The target is a bacterial lysozyme, an enzyme of the kind that cleaves cell-wall peptidoglycan, and its partner is an 82-residue minibinder.

Target sequence: MKTGTKRTLQGTVGAGAAAILLNFVPQVEGTILRGYKDPIGIVTACSGHTKTAVLGRPYSPEECRRLLEADLVDHAEGVLACTPALAGHPYQLAAATSFAFNVGVGAYCRSVTARRFNAGDWAGACRAMNQADNGKPQWVWAGGQMLPGLVKRRAIEREMCETELPK

Starting binder sequence: MKKLKKIKLKNGFYLKVYKDDEGNYHVVLESKKPLAPSPPGFMRDGNKWVAIFESKESAKSFIKKYLKQLVKDEDLKFLDEE

The two are predicted to dock like this:
């Protein structure tokens, strides 16, 4: 990329993955059209944006979408850095990016899912998004409580991941 | 899953820390009403946020870095015990 060219989500992940992410992530994250303080005191806006959030500032839906796109670019780059084979695979890249947006890029890169993508086990990578090797649900717990919203999100992300798996 | 501690935070929320069967630590933030969208890296559902750490030390570092203004040092002593 030449100096001064702004990175876009479509340019980072391709049109298919971008369409998926921009449709899915606001639905599961929610959107608040103001700057606010989160429970730990971080100034936040829209769908979890912090980098440029201003406390009390109103944000239009268009501004919120632009901020989400920028945050998704950052996460997708993190996903591609640790699992480069996902480039050109819109369903798996969208699923992994949505997953990393929720659990964190660091946690994704250390996950069984990421390791299996890097080992060429695509079906196993997708399965690990919501199922541990012992068959128990994973990435859906807050302490001892299974959270229904996470169960639903992981299942959708796994289904997305399992769509049109490479050979 | 072992409950290790429940702490009432200065802002009225609860901090709960658990250790799961794989040895990972769950740092759970809980409120009385649904939480706003969280920064990336916190899994949120309704009134709970959760972040998961592979060690006691990383969980402690997170709590001290982001929650120090809400949590008293003596409430974190359970993370110093073997």
């Amino acid at each position: 990329m030449k100096t001064g060219t702004k990175r876009t989500l479509q340019g980072t992940v391709g049109a298919g993955a971008a369409a998926i992410l921009l449709n899915f992530v606001p639905q599961v994250e929610g959107t608040i059209l103001r700057g606010y303080k989160d429970p730990i005191g971080i100034v936040t806006a829209c769908s979890g944006h912090t980098k440029t959030a201003v406390l009390g500032r109103p944000y239009s839906p268009e501004e919120c979408r632009r901020l989400l796109e920028a945050d998704l670019v950052d996460h997708a780059e993190g996903v591609l850095a640790c699992t480069p084979a996902l480039a050109g695979h819109p369903y798996q890249l969208a699923a992994a990016t949505s997953f990393a947006f929720n659990v964190g890029v660091g946690a994704y890169c250390r996950s069984v899912t990421a390791r299996r993508f890097n080992a060429g086990d695509w079906a196993g990578a997708c399965r690990a998004m919501n199922q541990a090797d012992n068959g128990k649900p994973q990435w859906v717990w807050a302490g001892g409580q299974m959270l229904p919203g996470l169960v639903k999100r992981r299942a959708i992300e796994r289904e997305m991941c399992e769509t049109e798996l490479p050979k | 899953m072992k409950k290790l501690k429940k702490i009432k935070l200065k802002n009225g929320f609860y901090l709960k820390v658990y250790k799961d069967d794989e040895g990972n630590y769950h740092v759970v933030l809980e409120s009385k009403k649904p939480l706003a969208p969280s920064p990336p890296g916190f899994m949120r559902d309704g009134n709970k946020w959760v972040a998961i750490f592979e060690s006691k030390e990383s969980a402690k570092s997170f709590i001290k870095k982001y929650l120090k203004q809400l949590v008293k040092d003596e409430d974190l002593k359970f993370l110093d015990e073997e």

The site on the target includes a strand-and-loop segment from Y36 to T44, a stretch around F101 and N102, the helical residue R110, and a loop running from W139 to L147 into a helix bearing G149 and L150. All structures and binding outcomes here are computed, not measured. Each step makes one or more swaps in the reference, the best design so far, and only swaps that improve on it are carried forward.

## Step 1: H26K/G41A

The model says H26K/G41A greatly weakens the interface. In the starting binder, H26 lies against target W141 and G143 and hydrogen-bonds to the G143 backbone, while G41 makes backbone hydrogen bonds with target F101 and N102. The variant cannot be placed reliably. A methyl group may crowd that close backbone approach, or lysine may be a poor substitute for the ring.

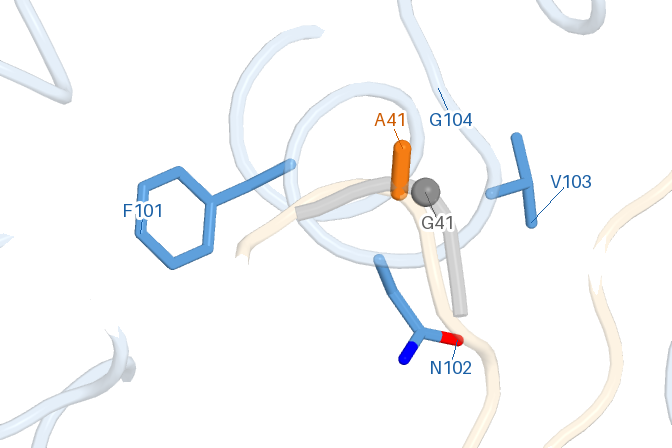
Binder G41A beside target F101 to G104, with the old side chain gray, the new one orange and target residues blue. These views use one predicted model apiece and draw its polar contacts as dashes; the discussion ignores those that don't recur across predictions.

## Step 2: R44I

Grafting R44I onto the reference loosens its predicted grip. Binder R44, on strand 4, hydrogen-bonds to the backbone of target E29. Isoleucine's side chain cannot do this, which may contribute, though the variant's placement is too uncertain to tell.

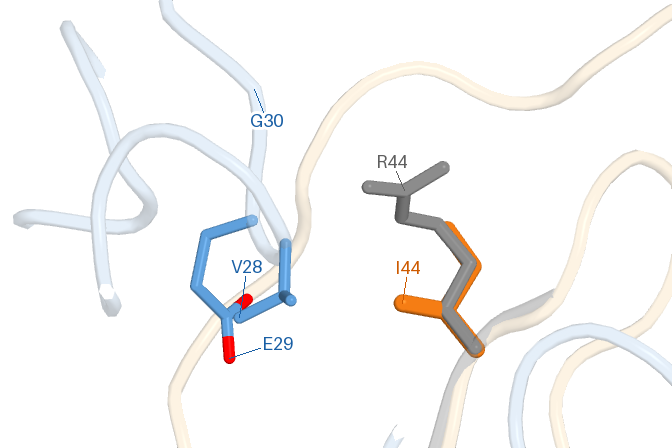
Binder R44I near target V28, E29 and G30.

## Step 3: A36L/G41A/D45E

Once A36L/G41A/D45E is made, the binder is expected to hold the target more loosely. Binder A36 rests against target Y36, and D45 contacts target L147 and G149, hydrogen-bonding to the latter's backbone. All three swaps add bulk at existing contacts, and no dependable complex emerges. G41A has now featured in two setbacks, but never alone.

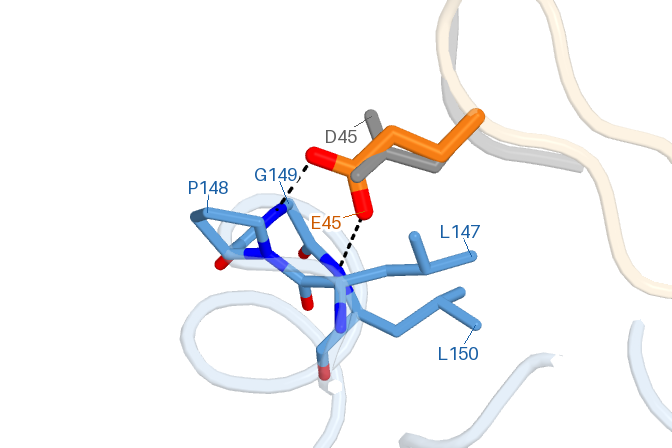
Binder D45E beside target L147, P148, G149 and L150.

## Step 4: D45L/E54P

Applied to the reference, D45L/E54P is predicted to disfavor binding strongly. Leucine lacks the oxygens suited to bonding with the target G149 backbone, and proline cannot keep binder E54's salt bridge to target R110. Either loss could matter, but the model settles on no clear arrangement.

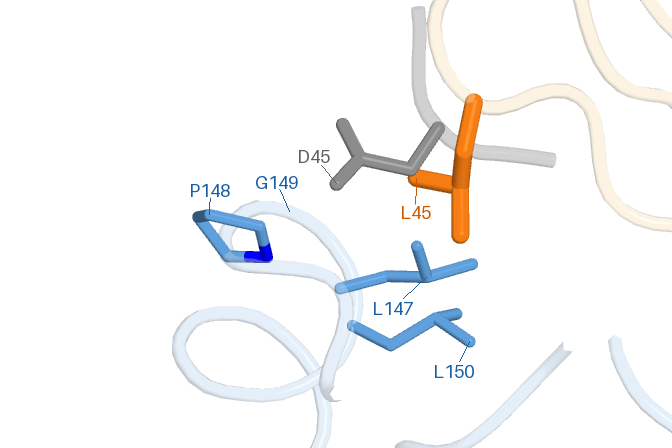
Binder D45L beside target L147, P148, G149 and L150.

## Step 5: F42H/K48W/Y66H

In predicted binding, the F42H/K48W/Y66H variant far outperforms the reference and replaces it. Binder F42 only grazes target N102, whereas H42 forms a backbone hydrogen bond with it. On strand 5, W48 gives up lysine's hydrogen bond to target Q145 but spreads its broad ring across A142, Q145 and L147. On helix 1, H66 keeps tyrosine's contact with target I42 and adds I40.

Elsewhere, binder I52 reaches target W139, while binder N11 and F13 lose their hold on target P39 and binder H26 loses its bond to G143. Better nonpolar coverage plausibly outweighs these losses, although no single swap can take the credit.

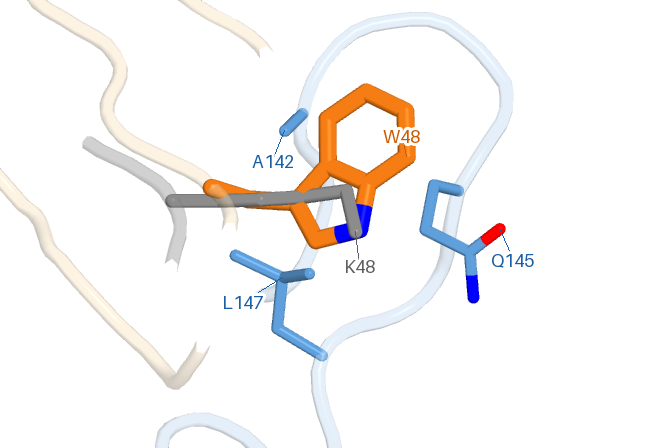
Binder K48W with target A142, Q145 and L147.

## Step 6: F13Y/P40R/L67G

The model says F13Y/P40R/L67G weakens the interface. Binder Y13 regains contact with target P39, but the other swaps give up packing. Binder P40 nestles among target G48, H75 and F101, whereas arginine merely brushes T50. Glycine at binder position 67 all but loses leucine's contact with target I40, and binder H66 slips off I40 too. These lost contacts probably outweigh the gains.

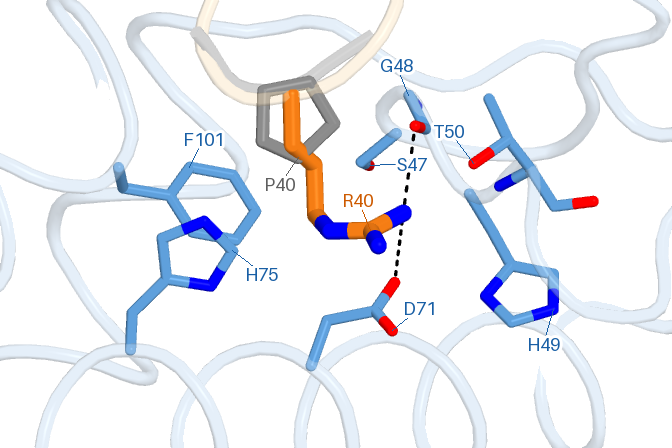
Binder P40R among target S47 to T50, D71, H75 and F101.

## Step 7: L35N/H66S

Grafting on L35N/H66S loosens the predicted grip sharply. Binder N35 still meets target P39, though with a polar amide in place of leucine's hydrocarbon. S66 hardly reaches target I40 and leaves I42, both of which histidine covers. Each swap plausibly serves this nonpolar patch less well.

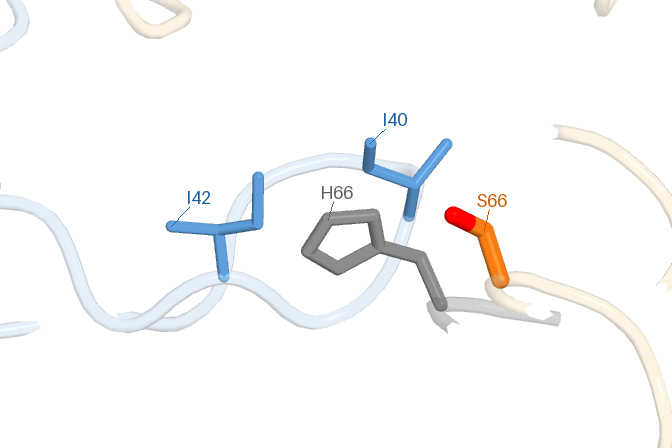
Binder H66S beside target I40 and I42.

## Step 8: P40G/E54P

With P40G/E54P made, the binder is expected to grip less tightly. Binder G40 keeps only a faint touch on target G48, H75 and F101, and the backbone bond to target N102 shifts from binder G41 to M43. Binder P54 still contacts target R110, as E54 does in this reference. Losing the ring at binder position 40 is thus the likelier cause, though it is not isolated.

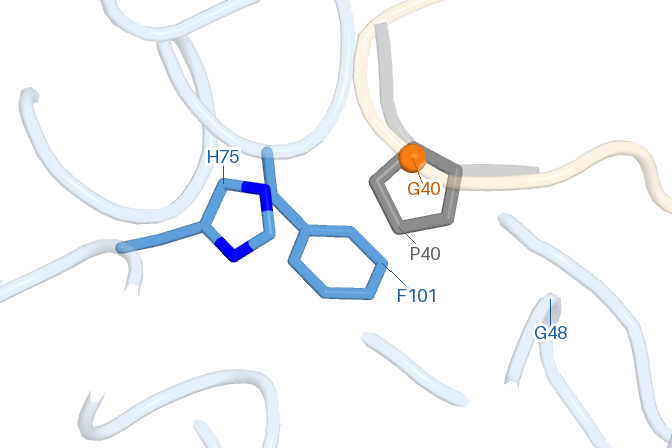
Binder P40G with target G48, H75 and F101.

## Step 9: N24E

Applied to the reference, N24E favors binding in the model and is carried forward. Binder N24, on strand 3, scarcely meets target R110, while the longer, negatively charged glutamate forms a salt bridge with it. No other contact changes, so charge pairing is the natural explanation.

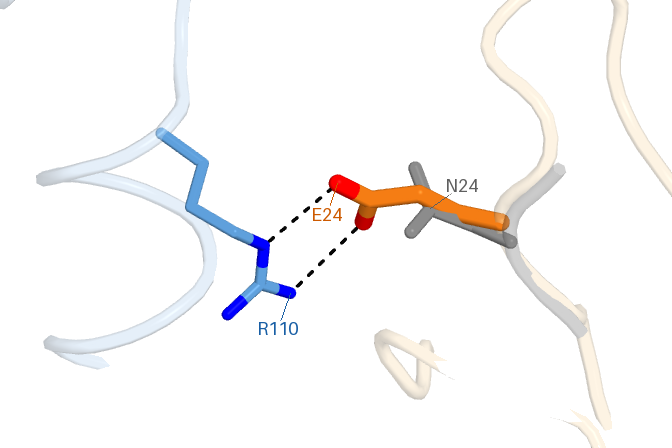
Binder N24E beside target R110.

## Step 10: H66F

The H66F variant's computed binding falls far below the reference. Phenylalanine contacts target I40 and I42 just as histidine does, so the local contacts do not explain the drop. Elsewhere, binder P37 loses its packing with target Y36 and binder W49 leaves target P39, while other contacts form. The larger ring may shift how the binder sits.

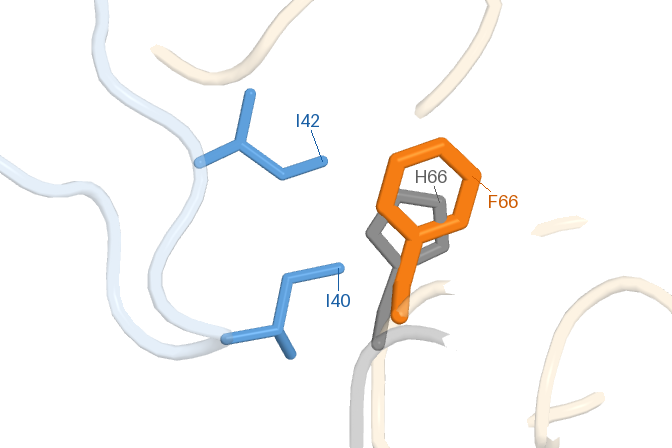
Binder H66F beside target I40 and I42.

## Step 11: L35I/H42F/M43L

The model says L35I/H42F/M43L severely weakens the interface. In the reference, binder L35 contacts target P39, H42 bonds to the target N102 backbone, and M43 fits among target N102, V103 and L150. The variant has no trustworthy placement. Branched leucine may fit less well than flexible methionine, but the altered branching at 35 or the return of F42 could equally be responsible.

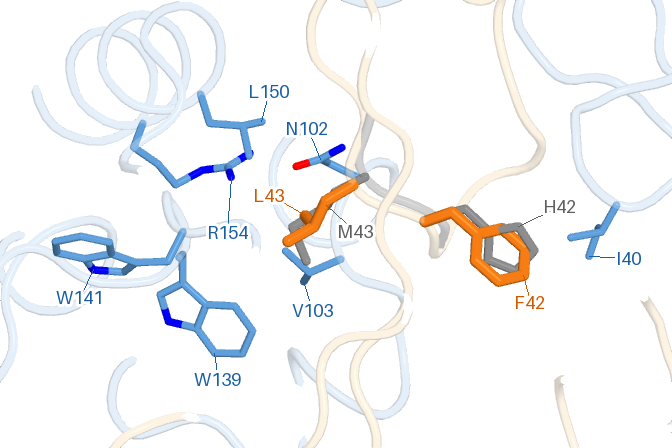
Binder M43L and H42F with target I40, N102, V103, W139, W141, L150 and R154.

## Step 12: R44Y

Grafting R44Y onto the reference greatly loosens its predicted grip. Binder R44 has no stable target contact in this reference, and tyrosine only skims target L150, so the contacts leave the result unexplained. As isoleucine also fares worse here, arginine's charge or flexibility may help indirectly.

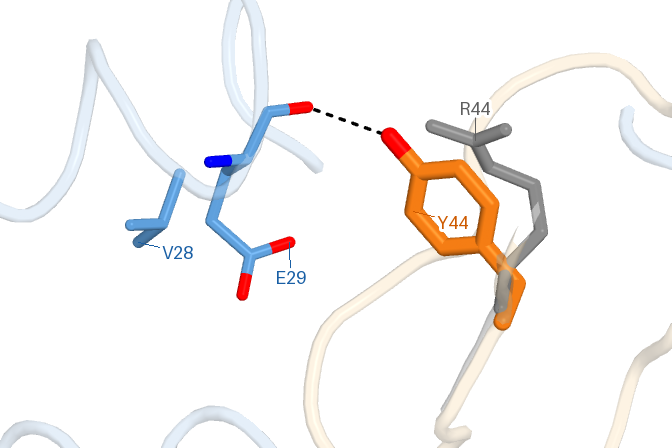
Binder R44Y near target V28 and E29.

## Step 13: D45S

Once D45S is made, the binder is expected to grip more loosely. Serine retains both the contact with target L147 and the hydrogen bond to the G149 backbone, so no lost contact accounts for this. Aspartate's charge may suit the start of the target helix, where backbone amides are often exposed. If so, geometry could matter too, since the earlier variant containing D45E also fares worse.

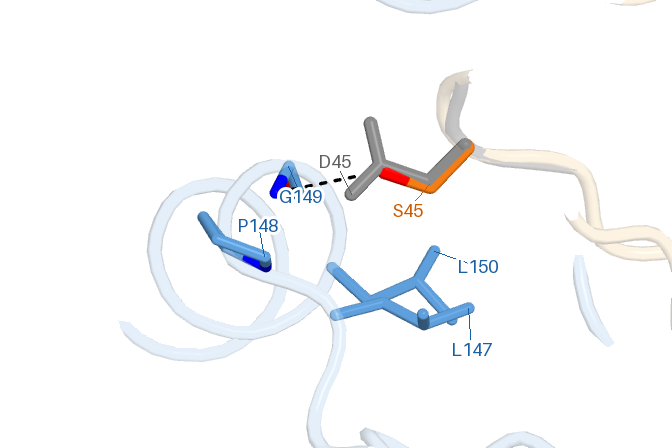
Binder D45S beside target L147, P148, G149 and L150.

## Step 14: L67Y

Applied to the reference, L67Y is predicted to disfavor binding heavily. Tyrosine still contacts target I40, but binder P37 loses its packing with target Y36, binder P39 leaves target D38, and binder G41 loses its bond to target N102. New hydrogen bonds from binder N11 and R44 apparently do not compensate. The bulkier ring may push the binding loop out of position.

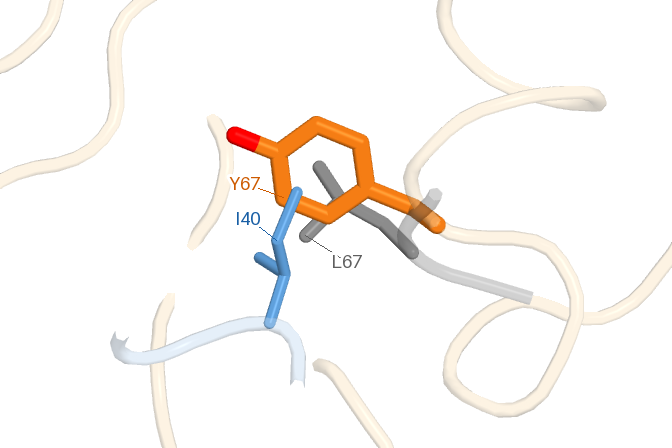
Binder L67Y beside target I40.

## Step 15: Y14F/P39A

The Y14F/P39A variant's predicted binding surpasses the reference, and both swaps are kept. Binder position 14 has no lasting target contact with either residue. Binder P39 lies against target D38 and T50, whereas A39 contacts target I42 and makes a backbone hydrogen bond to D38, plausibly through the amide hydrogen that proline lacks. Binder P40 loses target H75, and binder G41 its bond to target N102. The new bond may drive the gain, but an indirect effect of Y14F cannot be excluded.

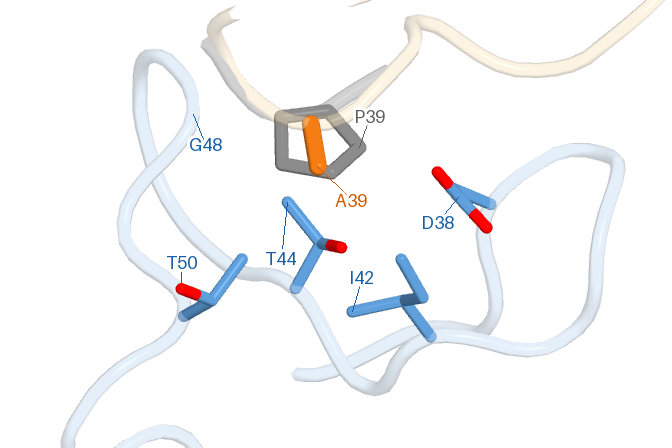
Binder P39A among target D38, I42, T44, G48 and T50.

## What the predictions favor

The best design overall carries Y14F/N24E/P39A/F42H/K48W/Y66H. Its interface is modelled with confidence, and its predicted binding far exceeds that of the starting binder.

Final binder sequence: MKKLKKIKLKNGFFLKVYKDDEGEYHVVLESKKPLAPSAPGHMRDGNWWVAIFESKESAKSFIKKHLKQLVKDEDLKFLDEE

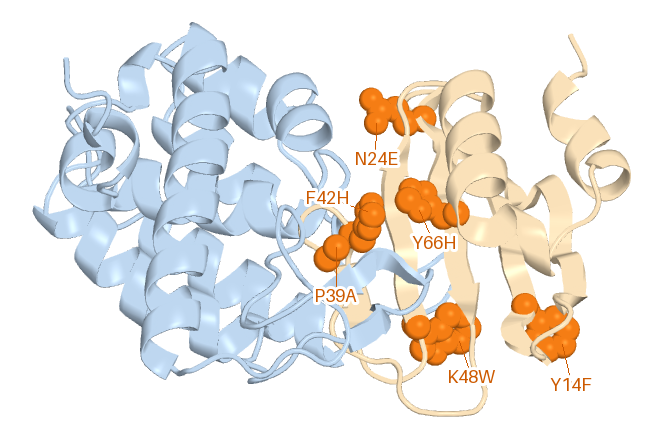
The final complex, with the target pale blue, the binder pale orange and side chains that differ from the start as orange spheres.

The predictions favor a binder loop that hydrogen-bonds through its backbone: P37 to target Y36, A39 to D38, G41 to F101 and H42 to N102. Around it, the preferred designs keep a compact proline at binder position 40 against target G48 and F101, and methionine at 43 against target V103 and L150. They cover target P39, I40 and I42 with binder L35, W49, F62, H66 and L67, and lay a broad tryptophan at binder position 48 over target A142, Q145 and L147.

Single swaps give the firmest guidance. They favor glutamate at binder position 24 opposite target R110, aspartate at 45 beside target G149, and arginine at 44, and they argue against the bulkier H66F and L67Y. Combined swaps suggest, less certainly, that one should also avoid shrinking binder residues 66 and 67, replacing P40, or adding a side chain at G41.